# Designing a nanobody against the acyl carrier protein of Aequorivita

Target sequence: MEKEEIFKLIMSISTEVLPELEGKDIPITDSLKDWGANSIDRAEIVLMTLESLSLNIPMVEVTTTRTIEELVDILHARL

Starting nanobody, numbered sequentially like the target: EVQLVESGGGLVQPGGSLRLSCTTSTSLFMFYIVGWYRQAPGKQRELVASINAVGNPNYADSMKGRFTISRDNARNTVFLEMNNLTTEDTAVYYCNAIRLKRFSGYEEYWGQGTQVTVSS

The predicted pose of the binder on its target:
Amino acid sequence: MEKEEIFKLIMSISTEVLPELEGKDIPITDSLKDWGANSIDRAEIVLMTLESLSLNIPMVEVTTTRTIEELVDILHARL
Amino acid sequence: EVQLVESGGGLVQPGGSLRLSCTTSTSLFMFYIVGWYRQAPGKQRELVASINAVGNPNYADSMKGRFTISRDNARNTVFLEMNNLTTEDTAVYYCNAIRLKRFSGYEEYWGQGTQVTVSS
């Protein structure tokens, strides 16, 4: 699974959690926090993404990422 | 609304092969867990195979070695290749897709089914 596909997955899940993101062009270098995702939203997005990818990564390893790209890179390395 | 369209069913002789296709209109299909189920007359619907978003398959124990599930995300299509068919494989085959939702929820979609008949 390519990094671009992982990014699209994260954005699809982010829009499910925060419907107001629908149609927004969010750069991969941005943080979901800066787009209105609180800590509960971000944890849910990560958990749903891990479940969709069938990954077992400790939450501490993924919740410390700031940008979407950092999250994508960690997930890609584990696939 | 997600619509799933099955194709590839038909009449085949014992020992034959068929390839079923499940196609949808949504480009987000690559993120769904997709499965094939079957229901023979008078029986309950049973899982045949499923495939997750990263392409990892899961097969019912009775189907291992004869059936292969795969996905082509560029075409929004999931395939079921069925080999060494017997009359016991005669059933309506259904495509199923699951999209994960918030709070451990999910949405589930079913196709209309395609008939597979294995007969001499």

No experiment stands behind the structures or binding outcomes described here; all are computed predictions.

## 1. R102->S

The first mutant replaced R102 in the nanobody's CDR3 with serine. The starting design could not be placed reliably on the target, so the arginine had no known partners. The substitution was predicted to reduce binding relative to that design, the initial incumbent. The mutant's placement was also uncertain, leaving no contacts to explain the loss.

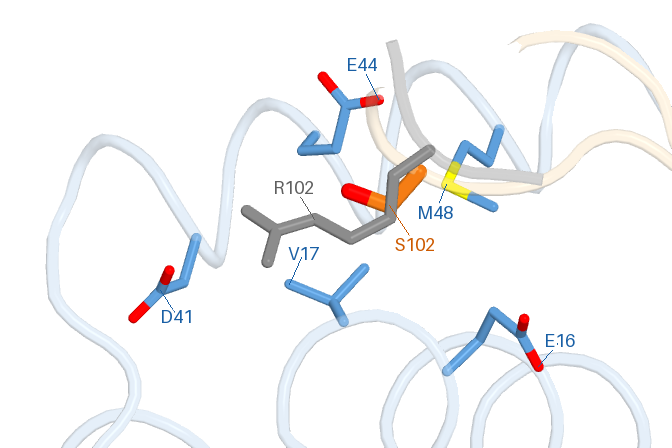
R102->S near target E16, V17, D41, E44 and M48, with the old side chain in gray, the new one in orange and target residues in blue. Throughout, dashed lines are the polar contacts of just the one model drawn; the text follows the consensus of the predictions, so the two can differ.

## 2. K101->P

Proline replaced the neighboring K101, whose partners were likewise unknown. Binding was expected to decrease. No dependable pose emerged, although proline's restriction of the loop backbone was one possible cause.

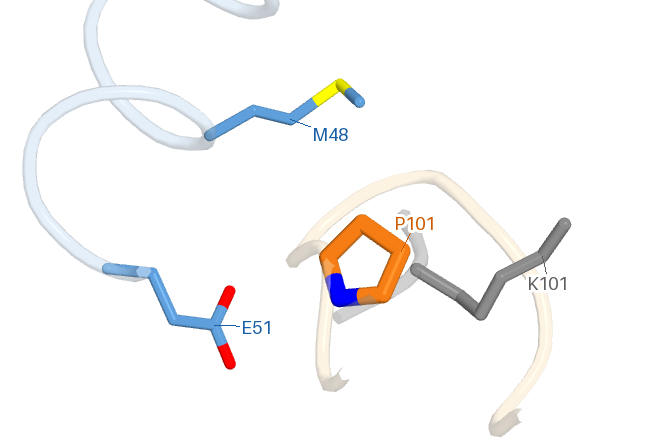
K101->P near target M48 and E51, with the old binder overlaid on the new pose.

## 3. V54->Q

In CDR2, V54, also without assigned contacts, became the longer, polar glutamine. The prediction was a probable impairment. The complex remained too uncertain to show why.

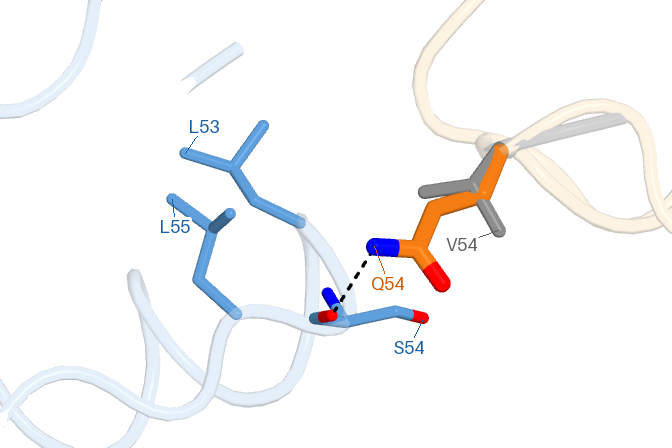
V54->Q near target L53, S54 and L55, with the old binder superimposed on the new pose.

## 4. R102->I

R102, still without established partners, was changed to isoleucine. This was predicted to impair binding, and again no trustworthy pose appeared. Since a small polar residue and a hydrophobic one had both fallen short, arginine's charge or reach seemed to matter.

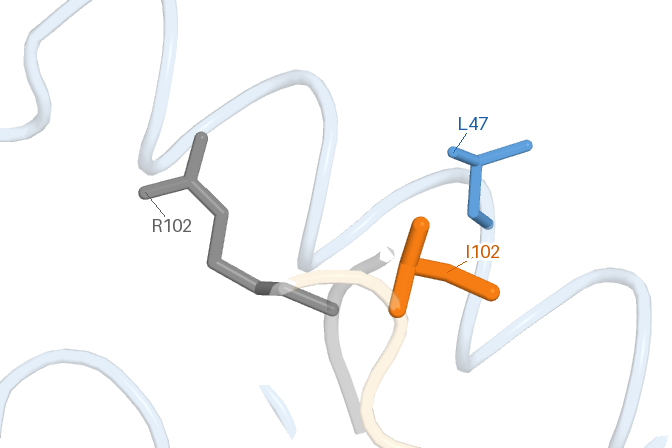
R102->I near target L47, with the old binder overlaid on the new pose.

## 5. A53->D

Aspartate replaced A53 in CDR2, where no contacts could yet be assigned. Its predicted effect was to weaken binding. The pose stayed unresolved, but added negative charge may have been unwelcome on so acidic a target.

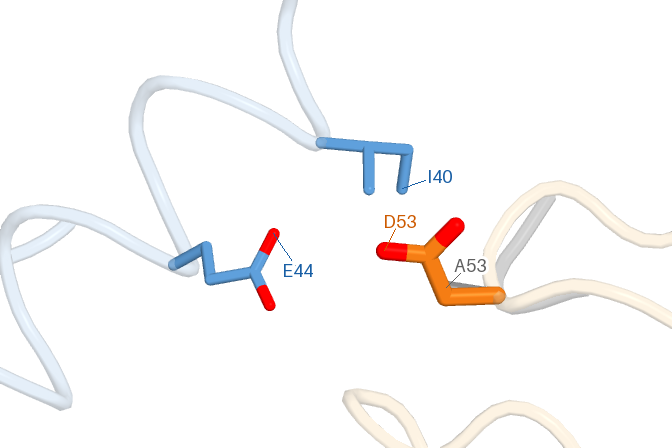
A53->D near target I40 and E44, with the old binder superimposed on the new pose.

## 6. A53->V

The same alanine was next changed to valine. Binding was expected to increase, and this mutant became the incumbent. The complex now had a credible pose, with V53 resting against target M1. A slightly larger nonpolar side chain plausibly gave CDR2 a hydrophobic foothold that neither alanine nor aspartate could supply.

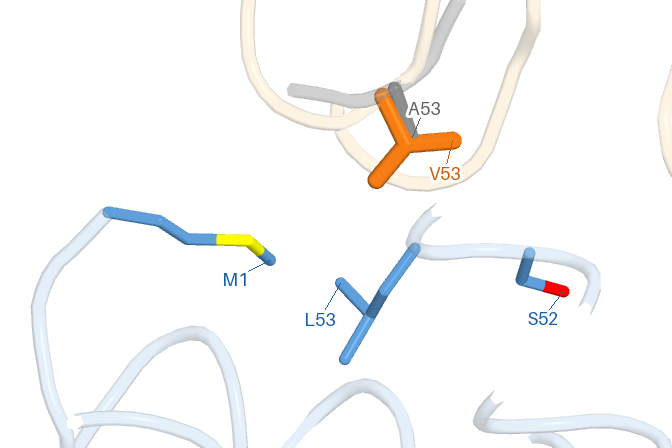
A53->V with target M1, S52 and L53.

## 7. L100->F

L100 in CDR3, which lay against target E51, became phenylalanine. The modelled outcome was a probable impairment. The mutant could no longer be positioned with confidence, suggesting that the broad, rigid ring fitted poorly where leucine had sat.

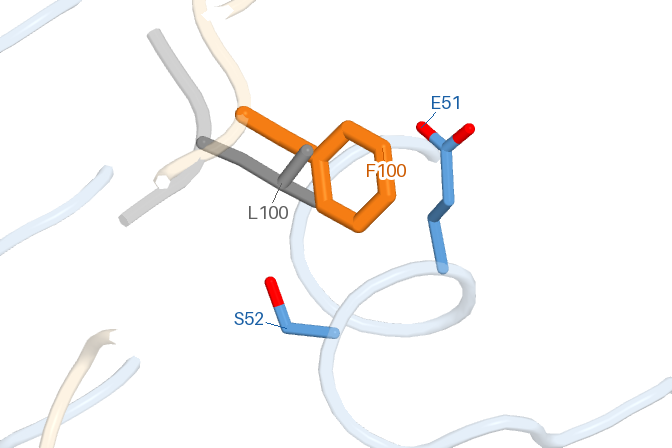
L100->F with target E51 and S52.

## 8. V54->A and G105->R

Two substitutions came together. V54 in CDR2, which packed against target L53 and L79, became alanine, and G105 in CDR3, which had no persistent target contact, became arginine. The pair was predicted to improve binding, and both were carried forward.

A54 only grazed target M1, L53 and L79, while R105 found no lasting partner. Meanwhile, the nanobody's V53 moved from target M1 to L9. The smaller residue at 54 may have let CDR2 settle differently, or the added positive charge may have suited the acidic target. Neither substitution was tested alone, so the credit could not be divided.

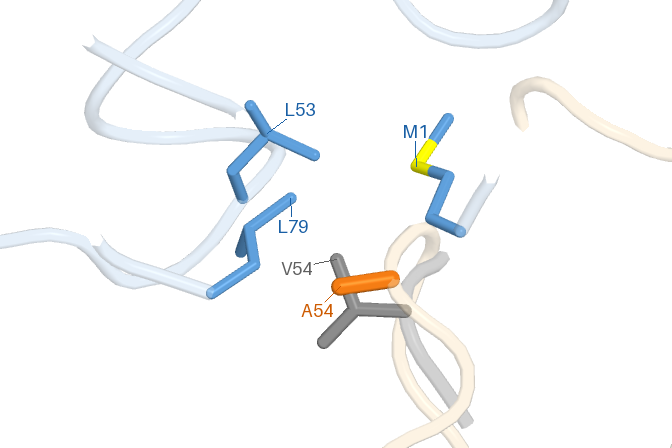
V54->A with target M1, L53 and L79.

## 9. N52->F and L100->D

N52 in CDR2, hydrogen-bonded to target S54, became phenylalanine, while L100, lying against target E51, became aspartate. Together they were predicted to reduce binding sharply, and the pose became unreliable. Phenylalanine's side chain could not make that hydrogen bond, and aspartate would have brought a negative charge beside a glutamate. Either or both could have been responsible.

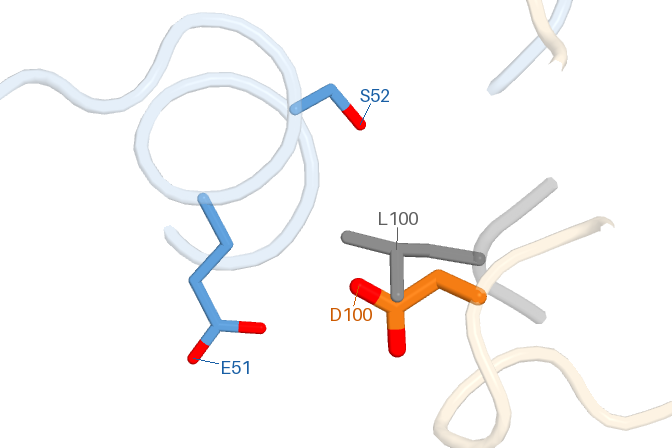
L100->D with target E51 and S52.

## 10. V53->H

Histidine replaced V53, which now touched target L9 and S52. Binding was expected to fall far below the incumbent's, and no convincing pose remained. Taken with the alanine, aspartate and valine results, this suggested a site suited to a compact hydrophobic group, with histidine too bulky or too polar.

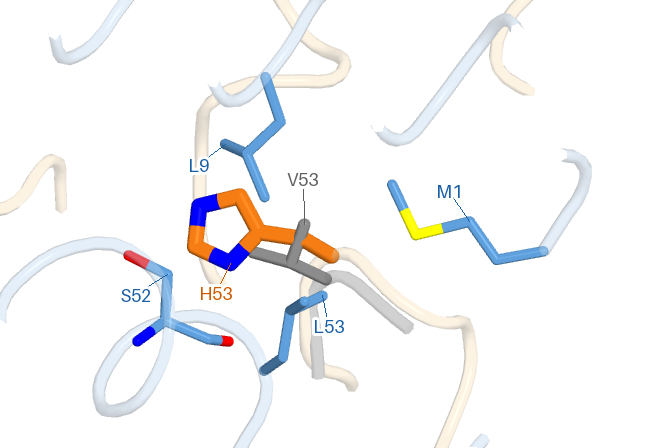
V53->H with target M1, L9, S52 and L53.

## 11. Y32->K

Y32 in CDR1, which had no consistent contact with the target, became lysine. The prediction was a large improvement, and the mutant took over as incumbent.

K32 lay against target E51 and formed a salt bridge with it. The rest of CDR1 also changed partners: F29 gained packing against target E5, K8 and L9, while M30 left target E5 and K8, and F31 left target K8. The gain probably came from pairing a flexible cation with an acidic side chain, perhaps helped by the reseating of the loop.

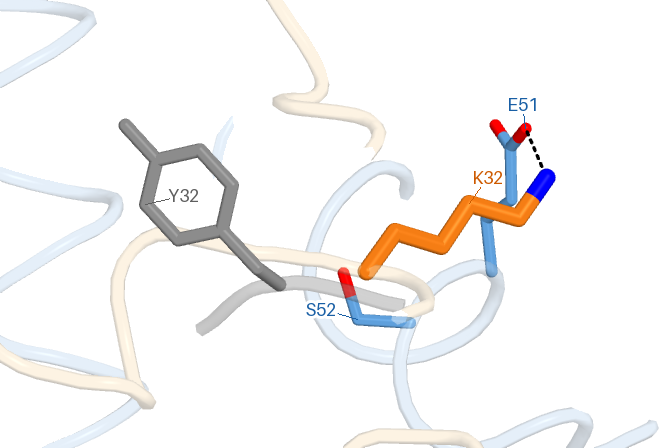
Y32->K with target E51 and S52, the old binder overlaid on the new pose.

## 12. K101->L and S104->G

In CDR3, K101, which packed against target E16 and formed a salt bridge with it, became leucine. S104, with no stable target contact, became glycine. The pair was expected to make no appreciable difference to binding, and the incumbent was retained.

L101 kept the packing but lost the salt bridge, and G104 remained out of contact. The charge at 101 thus appeared dispensable, unless glycine offset its loss. If it was dispensable, proline's earlier cost more likely reflected its shape.

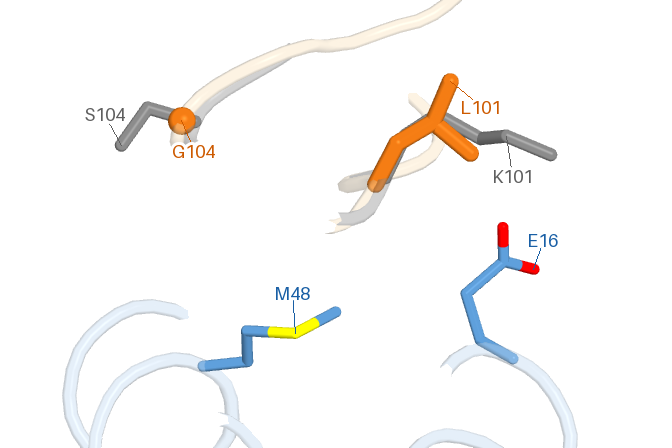
K101->L and S104->G with target E16 and M48.

## 13. E108->Q

E108 in CDR3, which did not engage the target consistently, became glutamine. The predicted effect on binding was essentially nothing, and the substitution was not kept. Q108 made no sustained contact either, so removing a negative charge away from the interface apparently offered little.

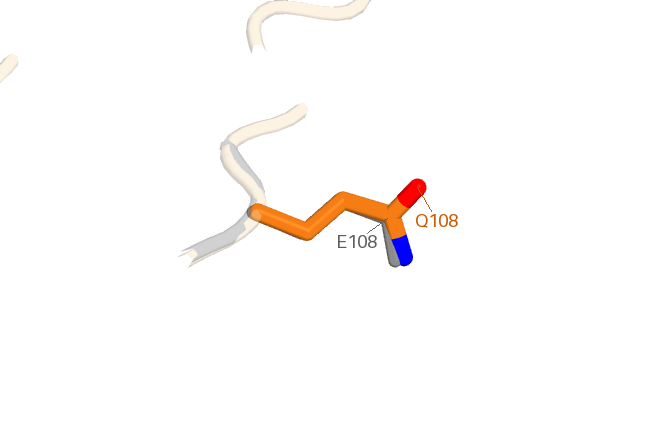
E108->Q, with no target residue near enough to be drawn.

## 14. R99->K

R99 in CDR3, salt-bridged to target E16, became lysine. Binding was expected to stay level with the incumbent, which remained in place. K99 preserved the salt bridge, and the nanobody's F29 additionally touched target M1. Either cation seemed able to serve here.

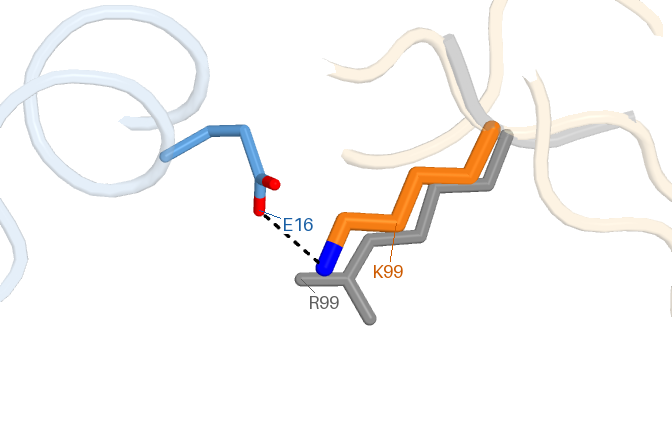
R99->K with target E16.

## 15. K101->W and R102->Q

K101, the packing and salt-bridge partner of target E16, became tryptophan, and R102 became glutamine. In the incumbent, R102 formed salt bridges with target D41 and E44, packed against V17 and E44, and hydrogen-bonded to the V17 backbone. The modelled result was a severe impairment.

W101 still lay against target E16 and Q102 touched target V17 and M48, but the salt bridges and the hydrogen bond were gone. Because a neutral residue at 101 had been tolerated in mutant 12, losing R102 was the likelier cause, though tryptophan's bulk could have contributed.

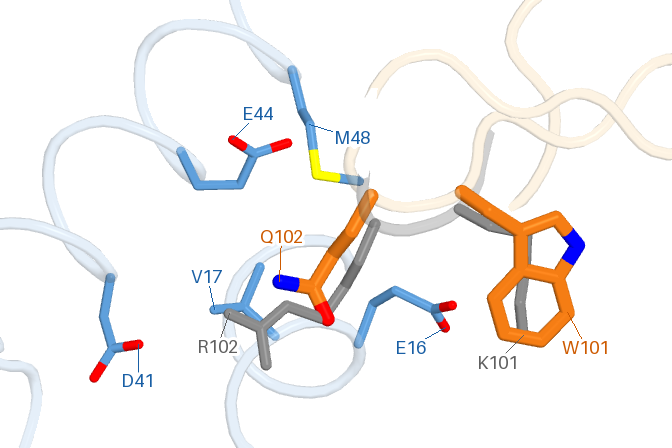
R102->Q and K101->W with target E16, V17, D41, E44 and M48.

## 16. L100->F and F103->L

L100, now packed against target M48 and E51, became phenylalanine. F103, which lay against target E44 and hydrogen-bonded to it through its own backbone, became leucine. This exchange was predicted to impair binding.

F100 retained target M48 but lost E51. L103 kept the backbone hydrogen bond, which needs no particular side chain, but lost the packing. L100->F had already been unfavorable alone on an earlier incumbent, so the cost of F103->L remained uncertain.

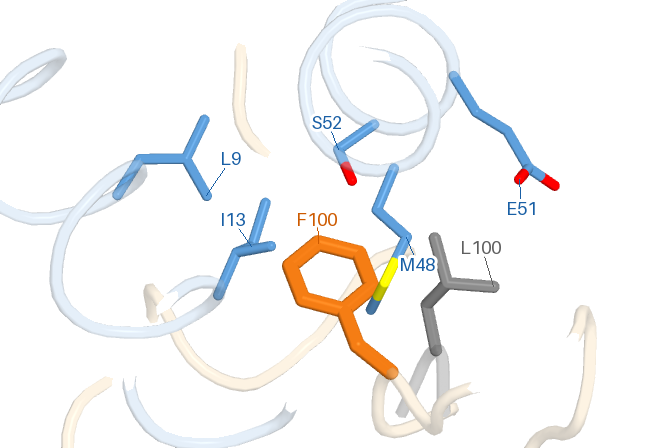
L100->F with target L9, I13, M48, E51 and S52.

## 17. R102->Y

Tyrosine alone replaced R102, the partner of target V17, D41 and E44. The substitution was predicted to reduce binding.

Y102 still packed against target V17 and E44, but made neither the salt bridges nor the backbone hydrogen bond. Elsewhere in the nanobody, F103 lost its packing against target E44 and F29 gained contact with target M1. Filling the space was apparently insufficient: like the serine and isoleucine results, this pointed to a need for arginine's long reach and charged, hydrogen-bonding tip.

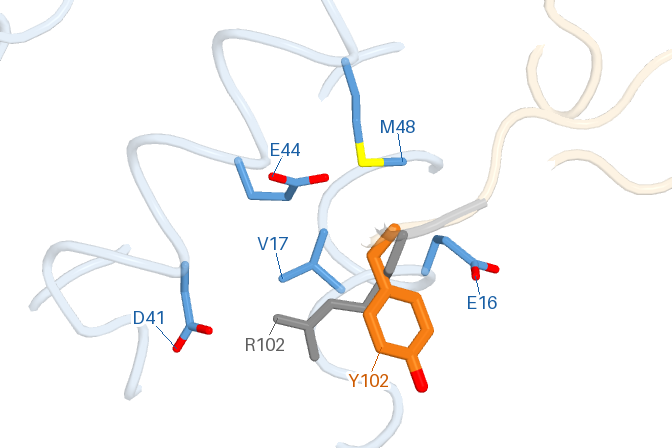
R102->Y with target E16, V17, D41, E44 and M48.

## 18. L100->F and R102->N

Phenylalanine replaced L100, which contacted target M48 and E51, and asparagine replaced R102, which engaged target V17, D41 and E44. Binding was expected to decrease greatly.

F100 again held only target M48, and N102 merely brushed target E16, V17, E44 and M48. Asparagine was presumably too short, as well as uncharged, to stand in for arginine. With both positions changed, their shares of the loss could not be separated.

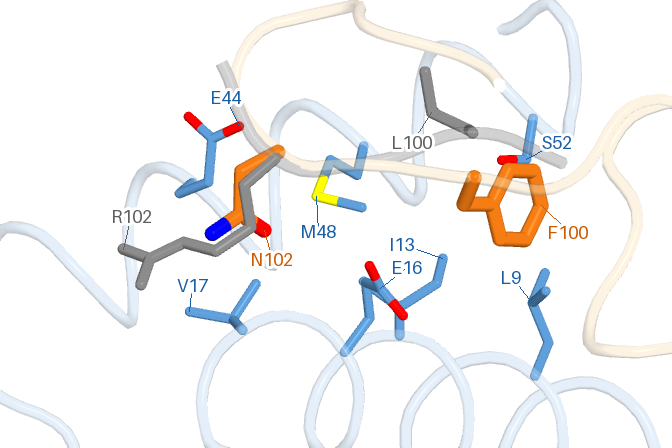
R102->N and L100->F with target L9, I13, E16, V17, E44, M48 and S52.

## What the target favored

The best design was mutant 11, carrying Y32->K, A53->V, V54->A and G105->R. It had a confidently modelled interface and was predicted to bind far better than the starting nanobody.

Its sequence was: EVQLVESGGGLVQPGGSLRLSCTTSTSLFMFKIVGWYRQAPGKQRELVASINVAGNPNYADSMKGRFTISRDNARNTVFLEMNNLTTEDTAVYYCNAIRLKRFSRYEEYWGQGTQVTVSS

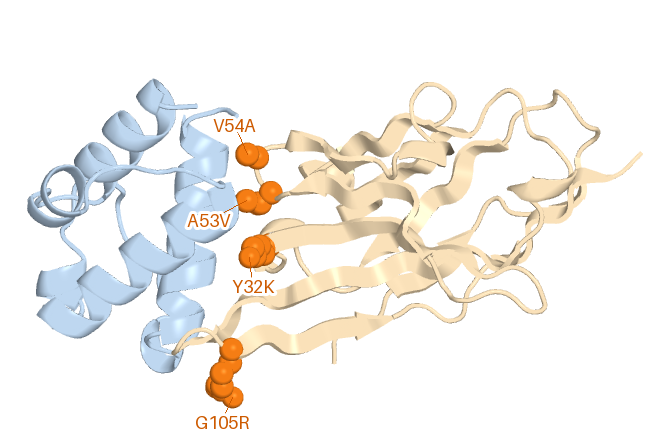
The whole final complex, with the target in pale blue, the binder in pale orange and side chains that differ from the start as orange spheres.

The predictions favored long, positively charged side chains placed directly against the target's acidic residues. The clearest cases were the nanobody's K32, paired with target E51, and R102, which reached target D41, E44 and the V17 backbone. Arginine or lysine served equally at binder position 99, opposite target E16, while the charge at 101 seemed less important.

Between these charges, the predictions favored modestly sized hydrophobic residues: V53 against target L9, S52 and L53, and L100 against target M48 and E51. The nanobody's F29 covered target E5, K8 and L9, and its F103 lay against target E44. Hydrogen bonds from binder N52, framework N73 and Y106 to target S54, E5 and E51, respectively, completed the interface, although none of these residues was tested alone.

The predictions argued against neutral replacements for R102, aromatic rings at binder positions 53 and 100, proline at 101, glutamine at 54, and aspartate at 53 or, less certainly, at 100. They favored keeping the nonpolar contacts compact and giving each added positive charge an acidic partner within reach.